The target is the endonuclease NucS.

Target sequence: MIKKNEVAHYEEITAFIEAQLKSNFLIKKKSDISLYWKSGELTSKIKELISEHPQKCACLQAFSRNTPPLNLDIFGVVTDGKKFEIVIIEVKLRENVGLAEWSQLLGYCVVSDAKFGLLVNIDAGASSRLSNILVSEIDASKVIRIKANGKEAVHFLGLMQWNTVTKNFEYSNLGQVWSISALSEMLIGQFP

Starting minibinder sequence: MKTKKEKKEDRKKWEKDVAKTFENAIKDALDIYISGAVGDKGYKIVLKEKLNIAAAKVDALMQ

Modelled complex:
């Protein structure tokens, strides 16, 4: 292990998630759903996707004009060409992640209008306080809000631990999006 | 015209304000629960309300 920082793991985490989601989409006969992953400034990266994949990402044109210049660790666009959803993945390298990190992810999802958010901690889990919040029926992992334009938005969050030795997520994770399998099922449900 | 450094600093402050808004909402709900003012059911209701208010505050910050 040459360097311990969050960025060193982005590619392996993204590749794992993409392989799992694509596999689940294929099994469920949703092969018309495309996934595109980027890291960096949201607005510029969305515009890159529209240029690179006009057939699938043209539906993001209006969204690209209204996004704040948010710098994201990893985000994914899931699209069938007519509808899209955004997945934000924030990667931390902490002894444990707590309320501050969770609140940061929630904020990112709200301001970017991203329906799904994952907090990923490298080789460690959540603090006791955050774990207790997420295992209860308390909706800290689901937010329903009325946007300034009067439309309702819903945000679903999860917490996952990445194992750098096995190159896999741990078996037990937290929140509404507690696994990549759960994420895939929720994403499939967003598309006809 | 803001410099590249000033734009980066503004974005970092805004990001921190957004995160803190949600953190404060959750902490406020926990404080109410710990004080004994509400039970388990009341805590869930208070937390949901505080998160919804926090989201509205964040939407206002984006303008």
């Amino acid at each position: 292990m040459i360097k311990k920082n969050e960025v060193a793991h982005y590619e392996e985490i993204t590749a794992f998630i993409e392989a799992q989601l694509k596999s689940n989409f294929l099994i469920k006969k949703k092969s018309d759903i495309s996934l595109y992953w980027k890291s960096g400034e949201l607005t510029s990266k969305i515009k890159e996707l529209i240029s690179e994949h006009p057939q699938k990402c043209a539906c993001l044109q209006a969204f690209s004009r209204n996004t704040p210049p948010l710098n994201l660790d990893i985000f994914g666009v899931v699209t069938d060409g007519k509808k899209f959803e955004i997945v934000i993945i924030e990667v931390k390298l902490r002894e444990n992640v707590g309320l501050a990190e969770w609140s940061q992810l929630l904020g990112y999802c709200v301001v970017s209008d991203a329906k799904f958010g994952l907090l990923v901690n490298i080789d460690a889990g959540a603090s006791s306080r955050l774990s207790n919040i997420l295992v209860s029926e308390i909706d800290a992992s689901k937010v329903i809000r009325i946007k300034a334009n009067g439309k309702e938005a819903v945000h679903f969050l999860g917490l996952m631990q990445w194992n750098t030795v096995t190159k896999n997520f741990e078996y037990s994770n937290l929140g509404q999006v507690w696994s990549i399998s759960a994420l895939s099922e929720m994403l499939i449900g967003q598309f006809p | 015209m803001k410099t590249k450094k000033e734009k980066k600093e503004d974005r970092k402050k805004w990001e921190k304000d957004v995160a803190k808004t949600f953190e404060n909402a959750i902490k406020d709900a926990l404080d109410i629960y710990i004080s004994g003012a509400v039970g388990d059911k009341g805590y869930k209701i208070v937390l949901k309300e505080k998160l919804n208010i926090a989201a509205a505050k964040v939407d206002a910050l984006m303008q």

Every structure and every effect on binding described here is computed rather than measured.

Problem: Does Trp14→His/Leu51→Gly push the predicted affinity of the starting binder up or down?

Solution: Far down, so the starting design remains the incumbent, the best so far. In the binder's first helix, Trp14 lies against the target's Pro68, Leu70 and Val111, while Leu51 in the second helix only grazes the target. The variant cannot be placed reliably. A smaller, more polar ring and a helix-loosening glycine could both contribute.

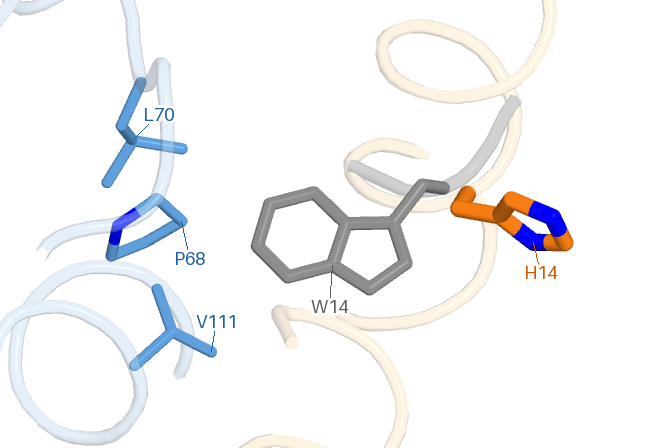
Trp14→His is overlaid on the earlier pose near target Pro68, Leu70 and Val111, with the old side chain gray, the new one orange and target residues blue. Each close-up shows one of several predicted models, with close polar atoms joined by dashes; some don't hold up in repeat predictions, and the text doesn't count them.

Problem: Would Arg11→Gln/Lys27→Asn/Leu30→Phe help or hurt the modelled interaction?

Solution: Help greatly, and all three replacements are carried forward. Gln11 keeps the contact with target Pro69. Asn27 stays against target Leu99 and adds a hydrogen bond to Arg129. Phe30 touches target Arg129 and Ile133, as leucine does, and also reaches Asn132. Nearby, binder Asp31 gains a salt bridge to Arg129. Broader packing and polar pairing around this arginine plausibly share the credit.

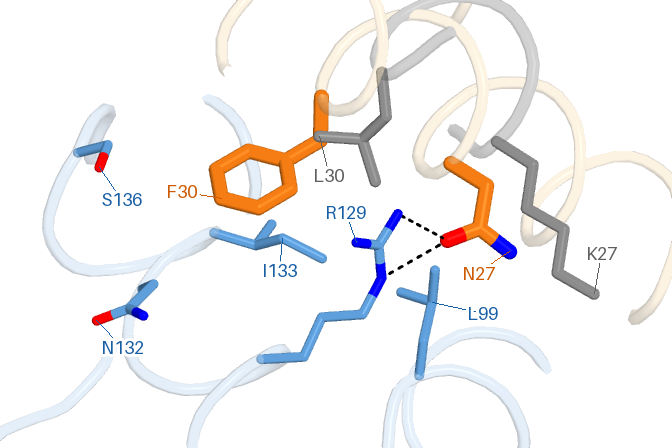
Leu30→Phe/Lys27→Asn is shown with target Leu99, Arg129, Asn132 and Ile133.

Problem: Is Glu23→Asp/Asn52→Leu predicted to impair binding?

Solution: Yes, severely. The incumbent's Glu23 rests on target Leu99 and Ala100 and has a backbone hydrogen bond with Ser103, whereas Asn52 hardly reaches target Ile144. No dependable bound structure emerges, so contacts cannot settle the cause, though aspartate's shorter reach and poorer fit to helices may matter.

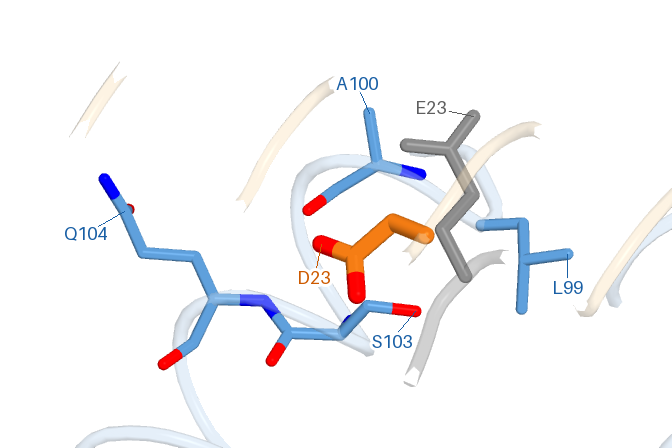
Glu23→Asp is overlaid on the earlier pose beside target Leu99, Ala100 and Ser103.

Problem: Does Phe22→Lys/Ile26→Val/Lys44→Gly outperform the incumbent in predicted binding?

Solution: No, it falls far short. Binder Phe22 covers target Leu106, Gly107 and Val110, Ile26 spans target Leu99 and Ile133, and Lys44 forms salt bridges with target Glu137 and Asp139. The variant's placement is uncertain, but it presumably brings charge to a nonpolar patch, thins the packing and forfeits those bridges.

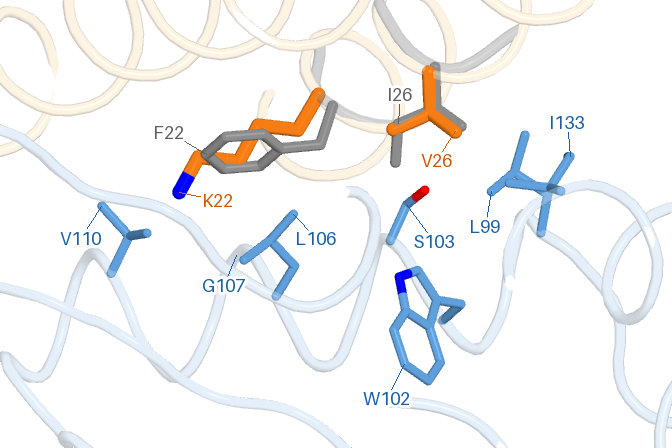
Phe22→Lys/Ile26→Val is overlaid on the earlier pose near target Leu99, Leu106, Val110 and Ile133.

Problem: What is the expected effect of Lys12→Tyr/Phe22→Trp/Asp59→Val on binding?

Solution: It is expected to diminish sharply. Binder position 12 makes no lasting contact either way. Trp22 adds target Ser103 and Val143 but leaves Gly107, and Val59 gives up aspartate's salt bridge with target Arg145. The larger ring may sit less snugly on the target helix, although this step does not isolate it.

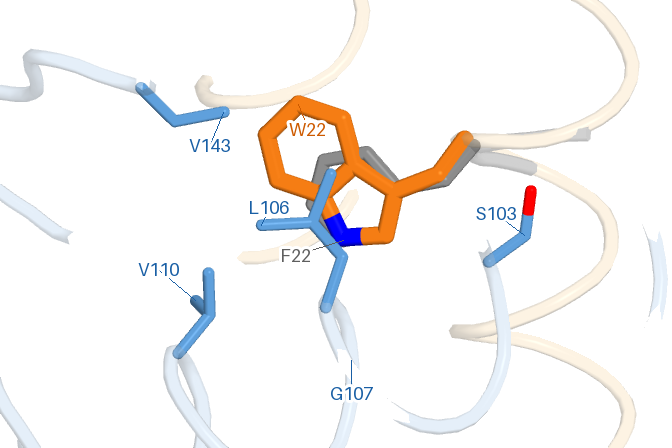
Phe22→Trp is shown with target Ser103, Leu106, Gly107, Val110 and Val143.

Problem: Would Gln11→Trp/Glu15→Leu/Phe22→Leu compromise the binder's predicted hold?

Solution: Yes, badly. Trp11 adds target Pro68 and Val111, and Leu15 also reaches Val111, but Leu22 retains only target Leu106. Binder Trp14, Val18 and Ala19 lose contacts too. The added nonpolar surface apparently cannot offset looser packing around position 22.

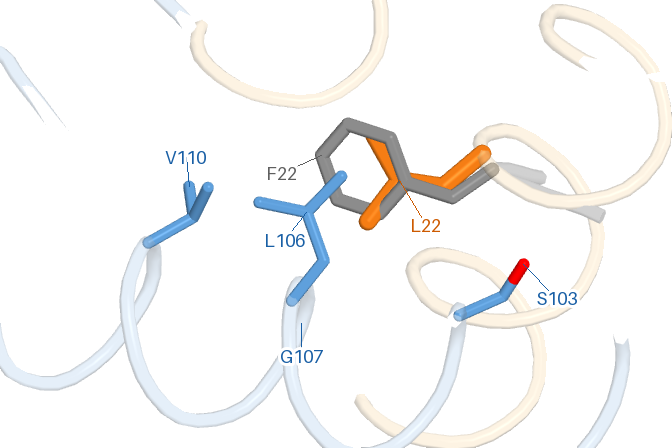
Phe22→Leu is shown with target Leu106, Gly107 and Val110.

Problem: Does Glu23→Arg/Phe30→Met/Leu51→Ile move the computed affinity up or down?

Solution: Steeply down. Arg23 loses target Ala100, and Met30 keeps target Ile133 but leaves Arg129 and Asn132. The salt bridge from binder Asp31 also disappears. Ile51 picks up target Ala140, seemingly too little to make up for the losses along the first helix.

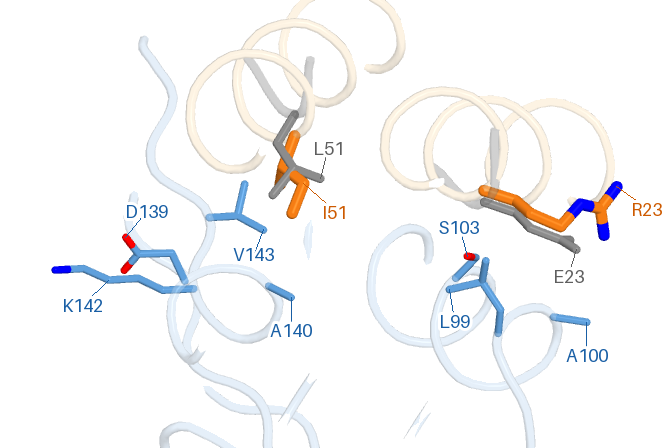
Glu23→Arg/Leu51→Ile is shown with target Leu99, Ala100, Ala140 and Val143.

Problem: Would Asn27→Trp/Lys44→Ile help or hurt the predicted interaction?

Solution: Hurt, by a wide margin. The incumbent's Asn27 hydrogen-bonds to target Arg129, and its Lys44 pairs with the acidic Glu137 and Asp139. The variant has no trustworthy placement. Bulky hydrophobic side chains probably suit these charged partners poorly.

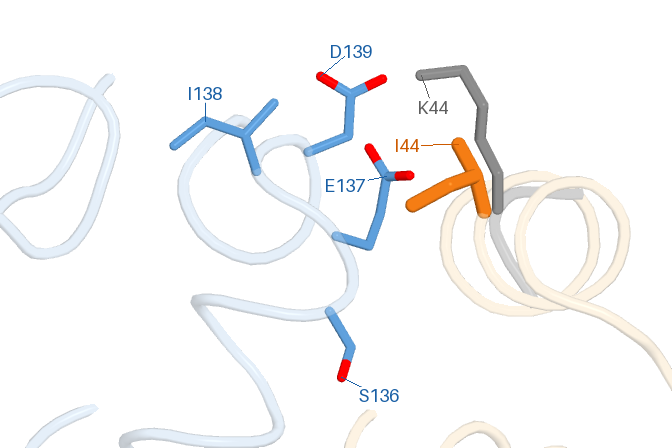
Lys44→Ile is overlaid on the earlier pose beside target Glu137 and Asp139.

Problem: Does Phe22→Val/Lys44→Arg impair modelled binding?

Solution: Yes, heavily. Val22 touches target Ser103 and Leu106 but misses Gly107 and Val110. Arg44 keeps the positive charge yet only brushes target Glu137 and Asp139. Valine may be too small for its site, and charge alone does not seem to preserve lysine's salt bridges.

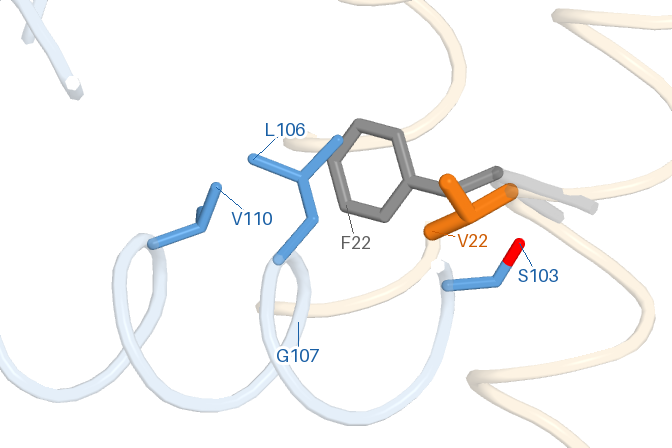
Phe22→Val is shown with target Ser103, Leu106, Gly107 and Val110.

Problem: Is Phe30→Met/Leu51→Ile predicted to outperform the incumbent?

Solution: No, it underperforms greatly. Ile51 touches target Val143 just as leucine does, while Met30 again loses target Arg129 and Asn132. Binder Ile26, Asn27 and Tyr33 shed contacts as well, making the missing ring the likelier cause. This pair thus does poorly even without the Arg23 that accompanies it earlier.

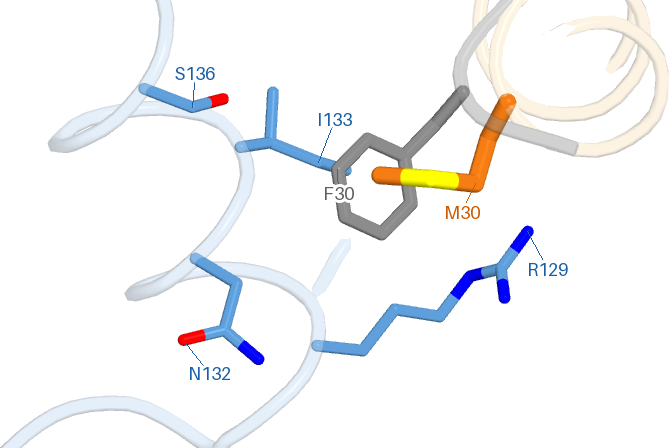
Phe30→Met is shown with target Arg129, Asn132 and Ile133.

Problem: What effect on binding is expected from Ile26→Lys/Phe30→Trp?

Solution: A large loss is expected. The incumbent's Ile26 and Phe30 both lean on target Ile133, and the variant yields no convincing complex. Lysine may bury a charge between target Leu99 and Ile133, tryptophan may crowd its site, or both.

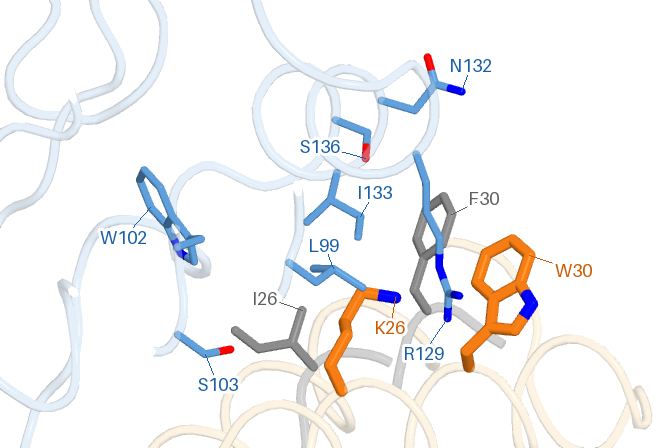
Ile26→Lys/Phe30→Trp is overlaid on the earlier pose near target Leu99, Arg129 and Ile133.

Problem: Would Glu23→Trp/Asp31→Leu/Tyr33→Leu likely compromise the binder's hold?

Solution: Unlikely; the predicted hold stays about the same, and the incumbent is kept. Trp23 preserves glutamate's contacts and adds packing against target Ser103. Leu31 loses the salt bridge to target Arg129, and Leu33 scarcely meets target Ser136, where tyrosine rests. Either those contacts matter little or the tryptophan compensates.

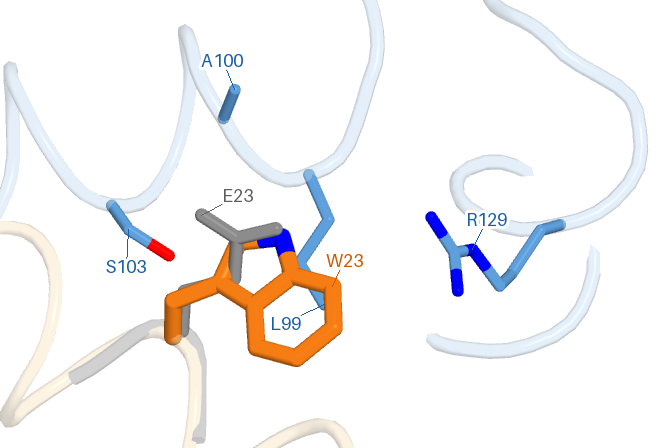
Glu23→Trp is shown with target Leu99, Ala100 and Ser103.

Problem: Does Phe22→Leu/Glu23→Asn push predicted affinity up or down?

Solution: Far down. Leu22 once more holds target Leu106 without Gly107 or Val110. Asn23 keeps the backbone hydrogen bond but loses target Ala100. The repeated loss with leucine suggests that this patch needs phenylalanine's flat ring, though asparagine may add to the cost.

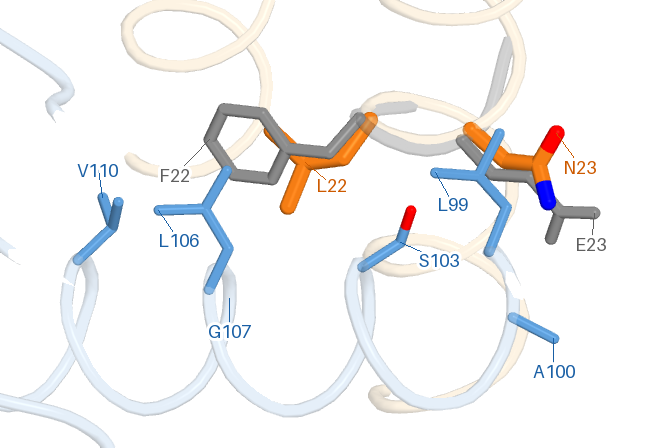
Phe22→Leu/Glu23→Asn is shown with target Ala100, Leu106, Gly107 and Val110.

Problem: Would Ala19→Ser/Phe30→Tyr help or hurt the computed interaction?

Solution: Neither, really, so the incumbent stands. Ser19 stays against target Gln104 and adds a hydrogen bond to its backbone, with no evident net benefit. Tyr30 retains target Arg129, Asn132 and Ile133, consistent with a six-membered aromatic ring being what counts there.

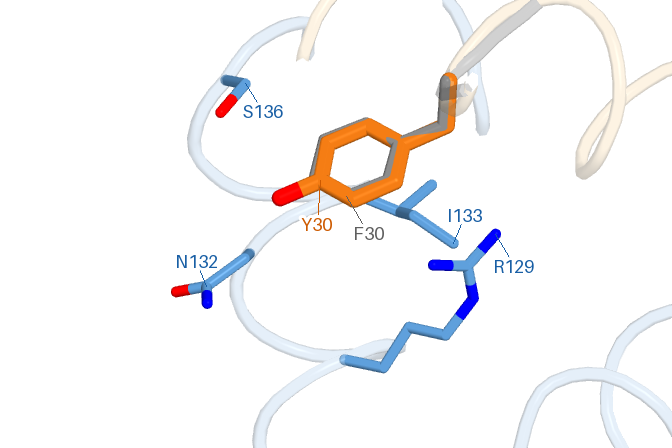
Phe30→Tyr is shown with target Arg129, Asn132 and Ile133.

Problem: Does Gln11→Phe/Ala55→Phe impair predicted binding?

Solution: No, predicted binding improves, and this variant becomes the incumbent. Phe11 extends from target Pro69 to its loop neighbours Pro68 and Leu70. Phe55 keeps alanine's contact with target Arg145 and adds Val110 and Val143. Covering these nonpolar surfaces appears to outweigh the loss of binder Asp59's salt bridge to Arg145, though neither ring is tested alone.

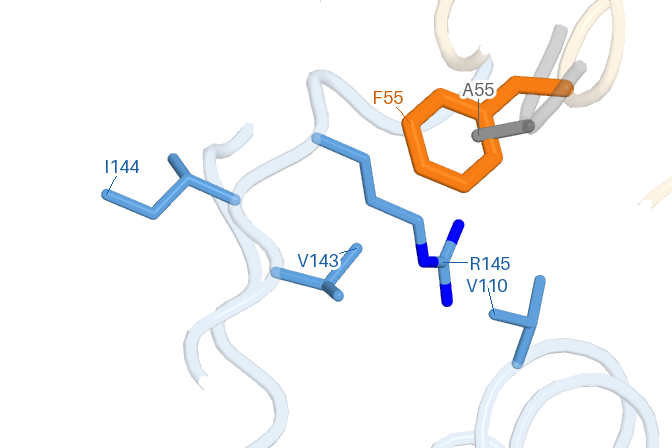
Ala55→Phe is shown with target Val110, Val143 and Arg145.

Problem: Does Asp31→Gly/Phe55→Tyr outperform the new incumbent in modelled binding?

Solution: No, it underperforms and is set aside. Gly31 drops the salt bridge to target Arg129, and Tyr55 keeps target Val143 and Arg145 but loses Val110. Since losing that bridge is tolerated in the step with Leu31, glycine's flexibility or tyrosine's polar hydroxyl may be the greater burden.

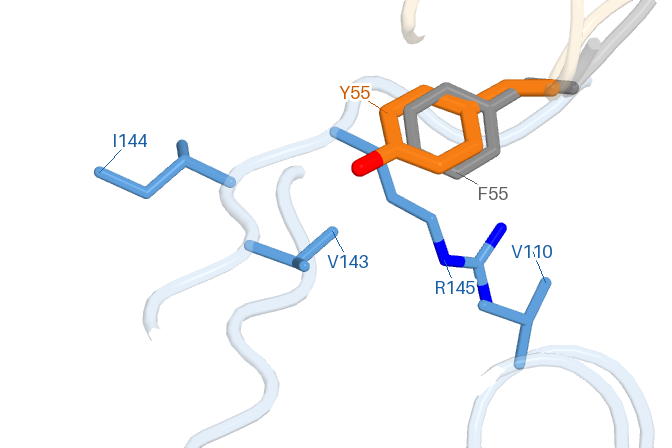
Phe55→Tyr is shown with target Val110, Val143 and Arg145.

The best design overall carries Arg11→Phe/Lys27→Asn/Leu30→Phe/Ala55→Phe and is predicted to bind far better than the start.

Final sequence: MKTKKEKKEDFKKWEKDVAKTFENAINDAFDIYISGAVGDKGYKIVLKEKLNIAFAKVDALMQ

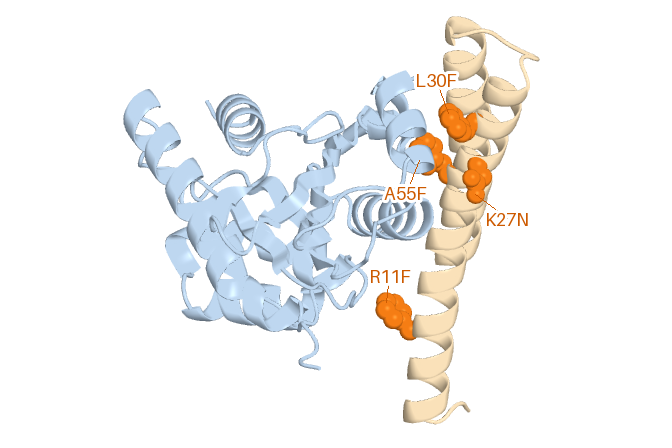
The final complex shows the target in pale blue, the binder in pale orange and the side chains that differ from the start as orange spheres.

The predictions favor a binder that covers the target's nonpolar patches with well-fitted side chains, although every step combines replacements, so each preference is an inference. On the first helix, that means Phe22 over target Leu106, Gly107 and Val110, Ile26 between target Leu99 and Ile133, and phenylalanine or tyrosine at position 30. Binder Phe11 and Trp14 suit the target's Pro68 loop, and Phe55 on the second helix suits target Val110 and Val143. Among polar contacts, the predictions favor Asn27 facing target Arg129 and Lys44 facing target Glu137 and Asp139. Binder position 23 accepts glutamate or tryptophan, both of which reach target Ala100.

The predictions disfavor variants that shrink, enlarge or charge Phe22, put lysine at position 26, place methionine or tryptophan at position 30, replace Trp14 or Lys44, or introduce glycine into the helices.